Side-chain changes in a nanobody modelled against a bacterial site-specific recombinase

Target, a site-specific recombinase or one domain of it: MENNGLFCTASTILEDTLKEKIVEAINVAVSGKNSFLAILKKNIETVLSEDLDESTAGIDKRLEELQTELIQKANLKEEYNNIVNEIYRLRDLRQETLSRNALRQDKRDRIAEMTDFLNTQTGDITEFDDKLVRKLIEKVIVYDDRLVVEFKSGLEIEVNL

Starting binder, a nanobody (VHH): QVQLQESGGGLVQAGGSLRLSCAASGTISRILAEGWYRQAPGKERELVASIDEDGDTNYADSVKGRFTISRDNAKNTVYLQMNSLKPEDTAVYYCAVLARTGSGSLGLIYYWGQGTQVTVSS

Modelled complex:
């Protein structure tokens, strides 16, 4: 019966290979601490400076004006449906803006977490660690001849299979 | 998709020279930095030399004055000229490229070669 046992399947071999390559990608990120890390940090700062939080101050000012105008038109018994519609549109836009800003903050937090890892890691990792991978890795894309490992920070590292 | 391929490694006596080449299989736009790493048995992979988009170079202290990185844009190839080789330079040498063409949220991607063996005998 043991002679009929399945040897390594393609899916089993691929899983072990994926784990090894993910460890390699993390170690490549650690190995890049010297001059590539400085260039990476400079380019991260550029990306973050271009993706600043959007202000709601203009929306808030316009909402305040429209709310005042609405009260005036209601008091004068004038039509105000276009004002109400614009208020709803701006409230929706404001909520969308805040949601986008929350995503930007999450991205900054993920980058900070990766930077903290790079600053505290003193050597290569030797084994696949589920907790570390879930902390650092967003996704892995598998191609025929390589992997692309995307970190939660947004950095991608290509490793050959 | 782009792959990096190193060549030019081999066996050389101490004091000798080798020139490594790194060729890309396609065009990489928006290259921010290119470089060479090495990994000796039992040691961590370390940066050896890099060149950025402005042409500024950086070298590990252990290779300064002996190694020179250069780029031929017409051939889309990066070179590492290694002179006055020592047994301590024995390692697998990897080419790496950092580019702003990635699909992730930062748009940054690290391309990495297969490696080429350099062995320096006493």
């Amino acid at each position: 019966m043991e002679n009929n046992g399945l040897f390594c399947t393609a899916s089993t071999i691929l899983e072990d290979t994926l784990k090894e390559k993910i460890v390699e990608a993390i170690n490549v990120a650690v190995s890049g601490k010297n001059s590539f890390l400085a260039i990476l940090k400079k380019n991260i700062e550029t990306v973050l400076s271009e993706d600043l939080d959007e202000s709601t101050a203009g929306i808030d000012k316009r909402l305040e004006e429209l709310q005042t105008e609405l009260i005036q038109k209601a008091n004068l018994k004038e039509e105000y449906n276009n004002i109400v519609n614009e208020i709803y549109r701006l409230r929706d836009l404001r909520q969308e803006t805040l949601s986008r800003n929350a995503l930007r903050q999450d991205k900054r937090d993920r980058i900070a977490e990766m930077t903290d890892f790079l600053n505290t890691q003193t050597g290569d990792i030797t084994e696949f660690d589920d907790k570390l991978v879930r902390k650092l890795i967003e996704k892995v894309i598998v191609y025929d001849d390589r992997l692309v490992v995307e970190f939660k920070s947004g950095l991608e590292i290509e490793v050959n299979l | 998709q782009v792959q990096l391929q190193e060549s030019g490694g081999g066996l050389v006596q101490a004091g000798g020279s080798l020139r490594l080449s790194c060729a890309a299989s396609g065009t990489i736009s928006r290259i921010l930095a290119e470089g060479w790493y090495r990994q000796a048995p039992g040691k961590e992979r370390e940066l050896v030399a890099s060149i950025d988009e402005d042409g500024d170079t950086n070298y590990a202290d252990s290779v300064k004055g002996r190694f020179t990185i250069s780029r031929d844009n017409a051939k889309n190839t990066v070179y590492l000229q290694m002179n006055s080789l020592k047994p301590e330079d024995t390692a697998v040498y990897y080419c790496a490229v950092l580019a702003r063409t990635g699909s992730g949220s930062l748009g940054l991607i690290y391309y990495w070669g297969q490696g080429t063996q350099v062995t320096v005998s006493s």

The site combines a helical surface of the target, running from E24 to V47 and joined by K107 and I111, with a strand spanning G154 to E158. In the starting design, the binder's CDR3 lies along that strand and makes backbone hydrogen bonds with target E156 and E158, while CDR1, CDR2 and the framework meet the helical surface around target S35, F36 and I39. Numbering is sequential along each chain and follows no antibody scheme. All structures and effects described here come from computation, and none has been measured. Each variant is built on and compared with the working design, the best one up to that point.

The E34G+S103D variant's predicted affinity for the target decreases sharply. Binder S103, in CDR3, originally hydrogen bonds to target E156 through both its backbone and its side chain, whereas binder E34, in CDR1, only grazes target F36. The variant has no reliable placement on the target. An aspartate beside E156 could bring charge repulsion, and glycine could loosen the binder's fold, but the two effects cannot be separated. Neither change is kept.

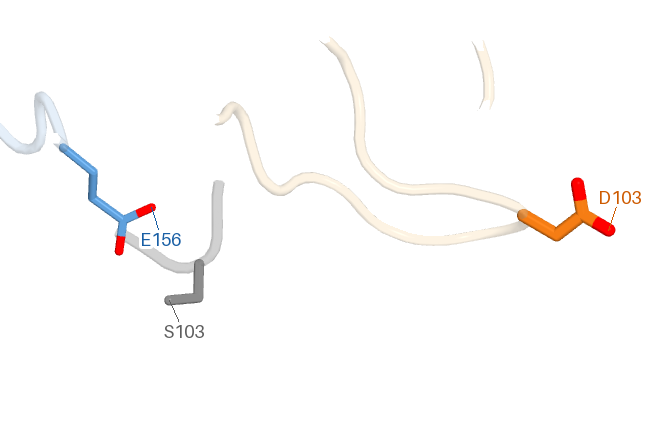
S103D near target E156, laid onto the earlier pose, with the old side chain in gray, the new one in orange and target residues in blue. Here and below, any dashes link polar atoms that lie close in one sampled model; the discussion ignores those that don't recur across predictions.

For binding to the target, G107Q is predicted to be harmful. Binder G107, in CDR3, makes only marginal contact with target G154, and with glutamine there the binding mode becomes uncertain. So small a contact explains little. Glycine can adopt backbone angles that other residues resist, and the loop may need that freedom here. The glycine stays.

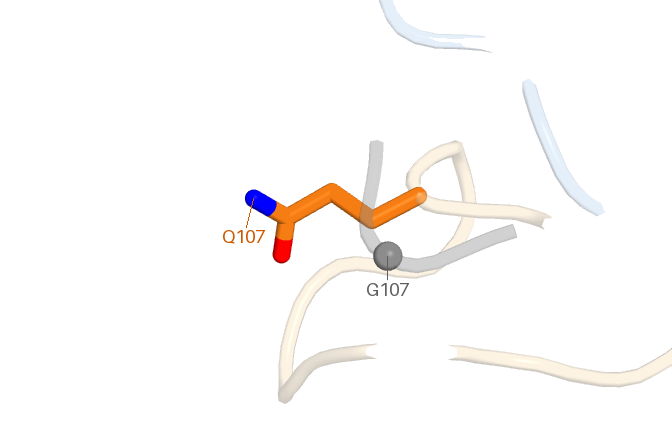
G107Q laid onto the earlier pose, with no target residue near enough to be drawn.

Adding G104K to the binder should make binding weaker, according to the model. This CDR3 glycine brushes target E150, G154 and E156. Although a lysine might seem to complement the two glutamates, the variant finds no dependable pose. Loop shape or limited room may outweigh any charge attraction, and the change is dropped.

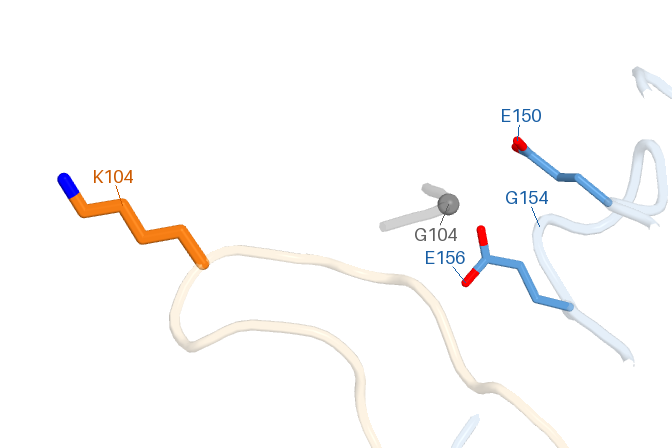
G104K laid onto the earlier pose, with target E150, G154 and E156.

The L106S variant's computed affinity for the target falls steeply. Binder L106 reaches from CDR3 to target I44, V47, S153, G154 and L155, a largely nonpolar patch where helix and strand meet. With serine, the complex cannot be placed with confidence. A small polar side chain probably leaves this patch uncovered and deprives the loop of an anchor, so leucine is retained.

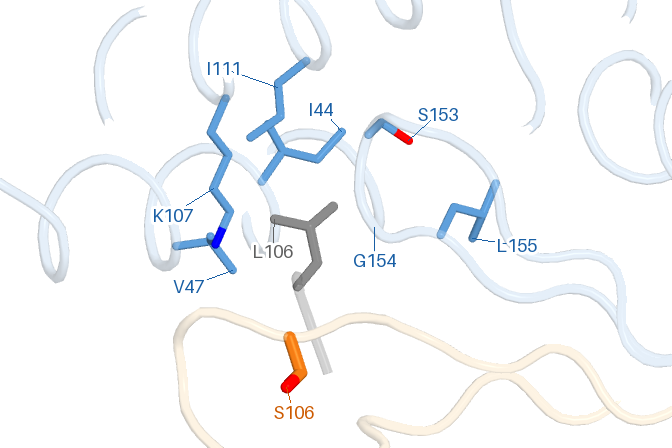
L106S with target I44, V47, K107, I111 and S153 to L155.

For predicted binding to the target, I28S+A33L is beneficial. Both changes lie in CDR1, where position 28 has no persistent target contact before or after. Binder A33 rests against target F36 and I39, while the larger leucine rests against I39 alone. Elsewhere, binder I109 gains contact with target V148, and binder Q1, Q3 and Y37 lose contacts with target R146, D145 and F36, respectively. Leucine may suit the nonpolar I39 surface, but the contacts do not clearly explain the gain, and neither change is tested alone. Both enter the working design.

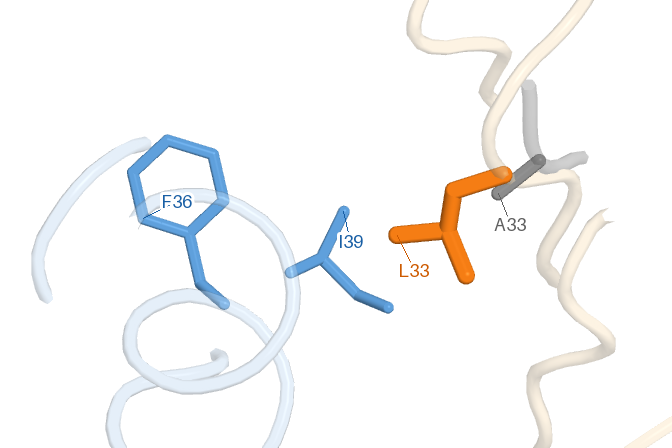
A33L with target F36 and I39.

Adding L108M+I109K to the binder is expected to make binding tighter. In CDR3, binder L108 contributes a backbone hydrogen bond with target E156. Methionine keeps that bond, adds one with target G154 and packs against target I39 and L155. Binder I109 lies against target V148 and E156, whereas lysine lies along E156 and E158 and forms salt bridges with both. The pose shifts: binder L32 reaches target I39, binder L33 reaches target S35, and binder Y37 hydrogen bonds to the backbone of target V28, while the S103 bonds to target E156 and the packing of binder E44 on target D124 disappear. The pair plausibly matches the strand's two faces, one nonpolar and one acidic, and is carried forward together.

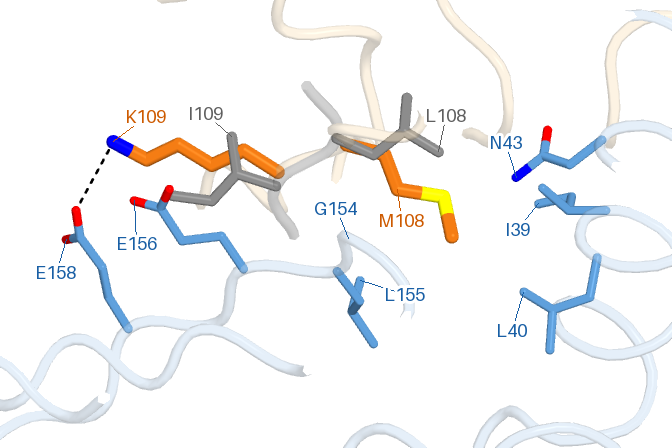
L108M+I109K with target I39, L40, N43, G154, L155, E156 and E158.

The K109N variant's modelled affinity for the target decreases greatly. The lysine's packing and salt bridges with target E156 and E158 give way to a complex with no well-defined arrangement. Asparagine is short and neutral, so it presumably offers neither the charge of lysine nor the nonpolar surface that both lysine and the earlier isoleucine provide. K109 remains.

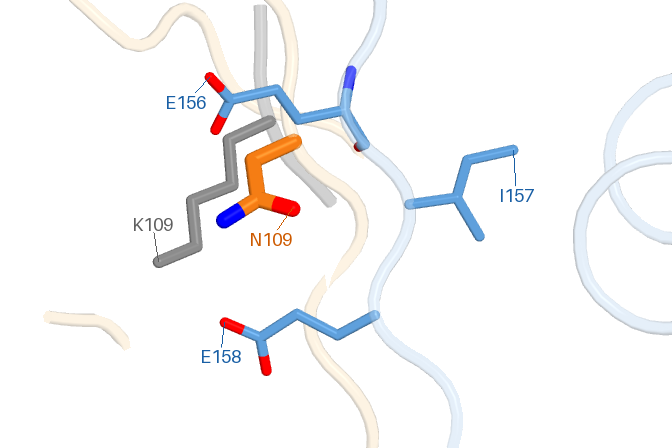
K109N with target E156, I157 and E158.

For binding to the target, D52Y is computed to be very harmful. Binder D52, in CDR2, only just reaches target K42. Tyrosine makes more contacts, hydrogen bonding to the backbone of target N34 and S35 and to the S35 side chain, and packing against target S35, A38 and I39. However, neighboring binder D54 loses its salt bridge with K42. The ring may disturb an acidic patch suited to that lysine, and the added contacts evidently do not compensate. The aspartate is kept.

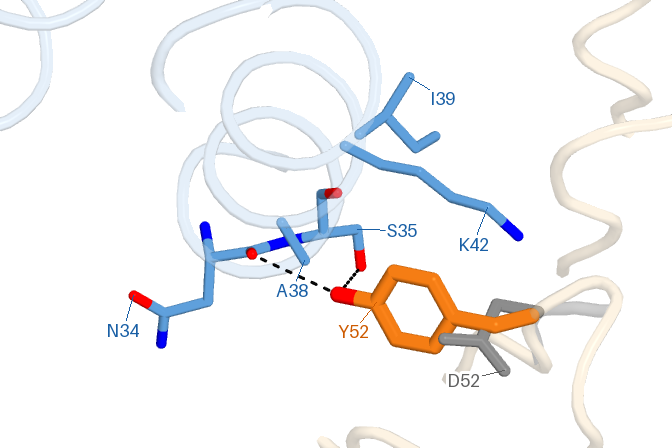
D52Y with target N34, S35, A38, I39 and K42.

Adding L106F+M108F to the binder is predicted to weaken binding. Binder L106 now sits against target L48, K107 and I111, and phenylalanine gives up L48 while adding target S153 and G154. At binder position 108, phenylalanine preserves the backbone bonds and the contact with target L155 but trades target I39 for N43. A rigid ring may fit between helix and strand less well than methionine does, although this variant alone cannot assign the loss to either change. The working design is unaltered.

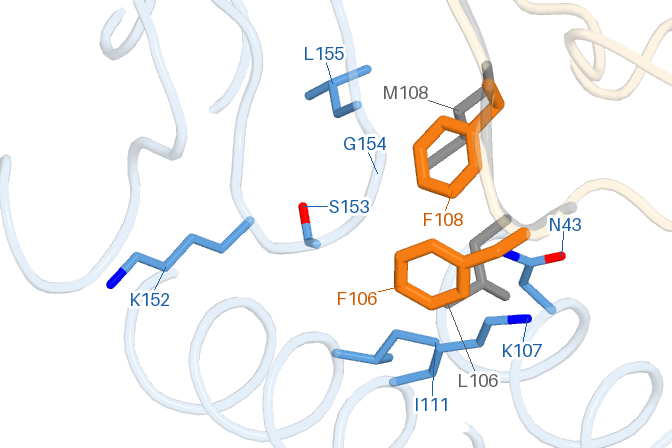
L106F+M108F with target N43, K107, I111 and K152 to L155.

The R100T+G107S variant's expected affinity for the target drops markedly. Binder R100, in CDR3, hydrogen bonds to target N43, and binder G107 still skims target G154. No trustworthy pose emerges for the variant. Threonine is probably too short to stand in for arginine, and serine may restrict the loop as glutamine appears to, so either could contribute. Both changes are set aside.

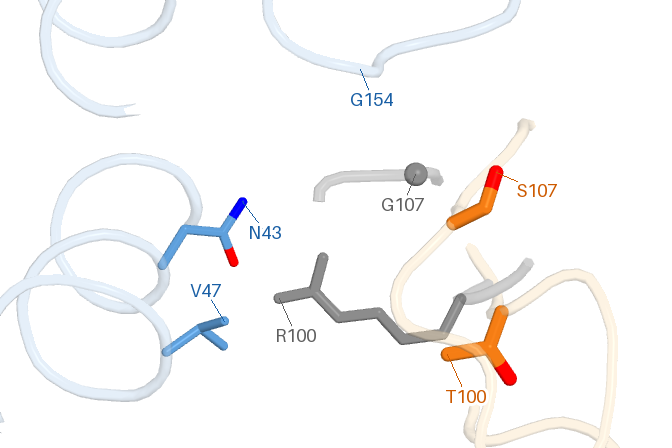
R100T+G107S laid onto the earlier pose, with target N43, V47 and G154.

For modelled binding to the target, L106G+G107E is strongly harmful. The pair removes the binder leucine that covers target L48, K107 and I111 and puts an acidic side chain in place of the glycine near target G154. The binder's position becomes indeterminate. This agrees with the separate losses from L106S and G107Q, and suggests that moving the glycine one place along is no substitute for the original pair, which stays.

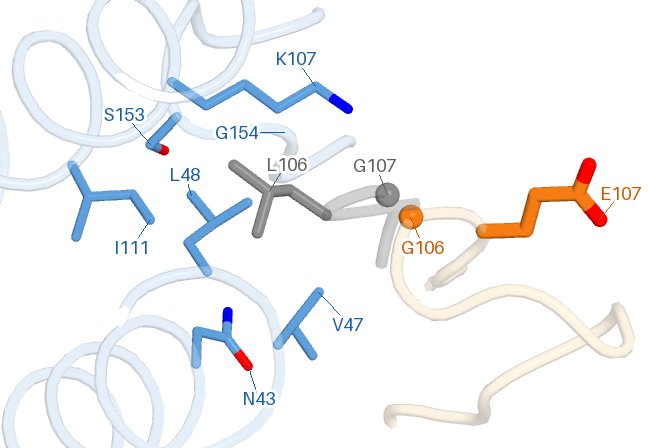
L106G+G107E laid onto the earlier pose, with target N43, V47, L48, K107, I111, S153 and G154.

Adding D54L+Y110Q to the binder should make binding much weaker in the model. Binder D54 supplies a CDR2 salt bridge to target K42. Binder Y110, in CDR3, packs against target V28, F36 and I157 and shares a backbone hydrogen bond with target E156. The variant does not settle convincingly on the site. It removes a charge partner and also puts a polar amide into nonpolar surroundings, either of which might be costly. Neither change is adopted.

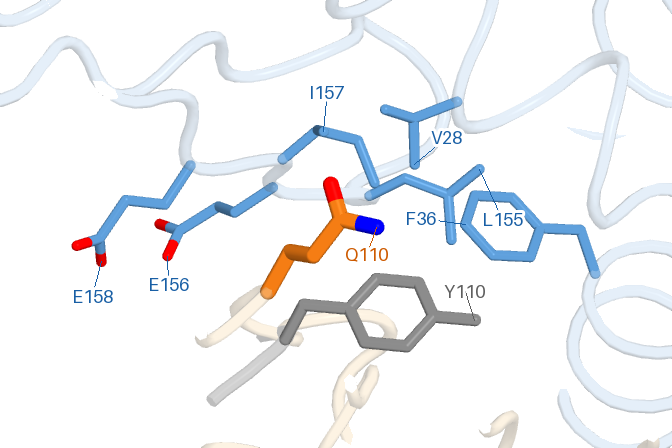
Y110Q with target V28, F36 and L155 to E158.

The L98K+G107Y variant's predicted affinity for the target is greatly reduced. Binder L98, in CDR3, rests on target F36, and binder G107 lies at the edge of target G154. Again the model cannot place the binder reliably. A charge against the F36 ring is likely to be unfavorable, but the simultaneous loss of the glycine prevents a firm attribution. Both original residues remain.

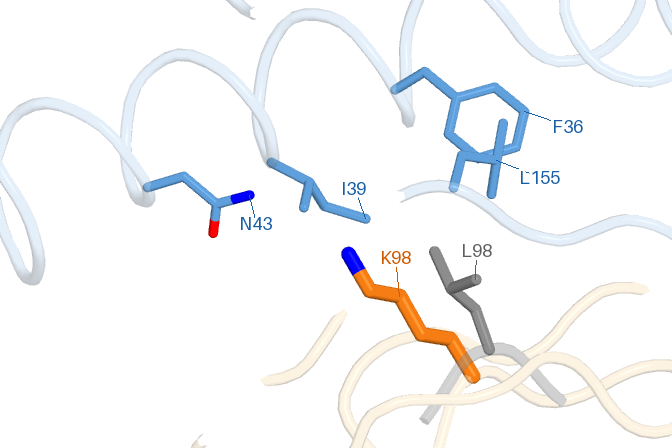
L98K laid onto the earlier pose, with target F36, I39, N43 and L155.

For binding to the target, Y110L is predicted to be beneficial. Leucine keeps the tyrosine's backbone hydrogen bond with target E156 and its packing against target I157, but no longer touches target V28 or F36. Binder K109 also loses its salt bridge with E156, retaining the one with target E158. These losses do not explain the improvement, though a smaller nonpolar side chain may sit more comfortably against the strand. The aromatic ring thus appears dispensable, and L110 joins the working design.

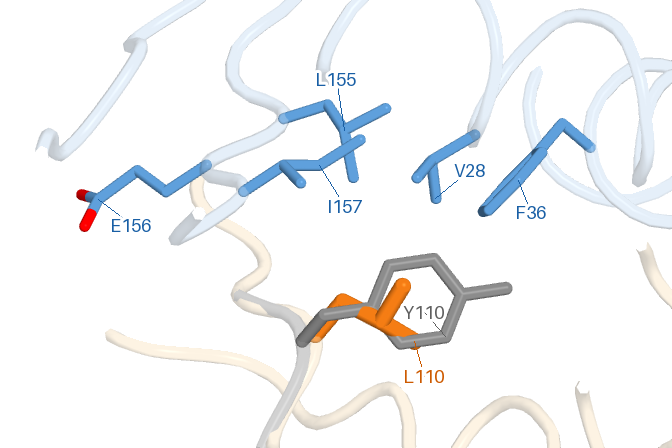
Y110L with target V28, F36 and L155 to I157.

Adding L33I to the binder should leave predicted binding about the same. Binder L33 touches target S35, and isoleucine keeps that contact while adding target I39. Meanwhile, a salt bridge that binder D52 makes with target K42 in the working design is lost. The gain and loss may offset each other, or both may be minor. Leucine is retained.

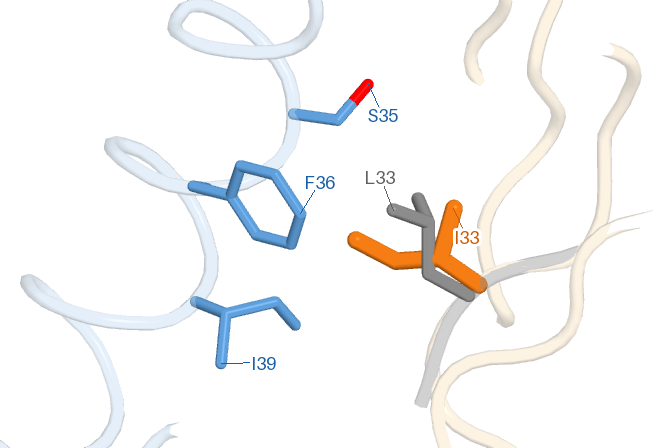
L33I with target S35, F36 and I39.

The L33I+L106F variant's computed affinity for the target is essentially maintained. Binder I33 again touches target S35 and I39, and the D52 salt bridge is again absent. Binder L106 contacts target N43, K107 and I111, whereas phenylalanine keeps the latter two and replaces N43 with target L48, S153 and G154. Binder S105 and M108 also gain contacts with target V47 and L40, respectively. Since L33I alone has little effect, position 106 seems to tolerate a ring without benefiting from it. This points toward M108F as the liability in L106F+M108F, although that variant still carries Y110. The working design stands.

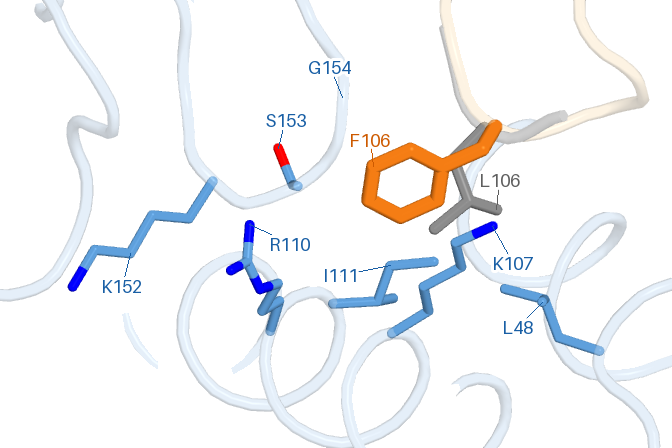
L106F with target L48, K107, R110, I111 and K152 to G154.

The best design overall carries I28S+A33L+L108M+I109K+Y110L. It has a confidently modelled interface and is predicted to bind far better than the starting nanobody.

Final binder: QVQLQESGGGLVQAGGSLRLSCAASGTSSRILLEGWYRQAPGKERELVASIDEDGDTNYADSVKGRFTISRDNAKNTVYLQMNSLKPEDTAVYYCAVLARTGSGSLGMKLYWGQGTQVTVSS

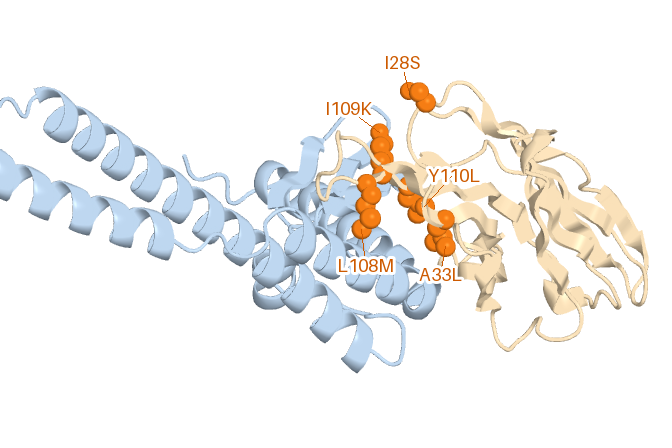
The whole final complex, with the target in pale blue, the binder in pale orange and side chains that differ from the start as orange spheres.

Against this target, the predictions favor a CDR3 whose backbone pairs with the G154 to E158 strand and whose side chains match its alternating faces. At binder positions 108 to 110, that means a flexible nonpolar residue such as methionine against target I39 and L155, lysine beside target E158, and leucine in preference to tyrosine against target I157. Binder position 106 calls for a large hydrophobic side chain, leucine or phenylalanine, near target K107 and I111, with glycines preserved at binder positions 104 and 107.

On the helical surface, the favored designs have leucine or isoleucine at binder position 33 and keep aspartates at 52 and 54 facing target K42. They also keep binder L98 on target F36 and binder R100 near target N43, although the evidence for 33 over the original alanine, and for 54, 98 and 100, comes from paired changes. The predictions argue against shrinking binder position 106, placing a short neutral amide at 109, replacing the two CDR3 glycines, or introducing a bulky ring at 52 and possibly 108, even where the ring makes new contacts.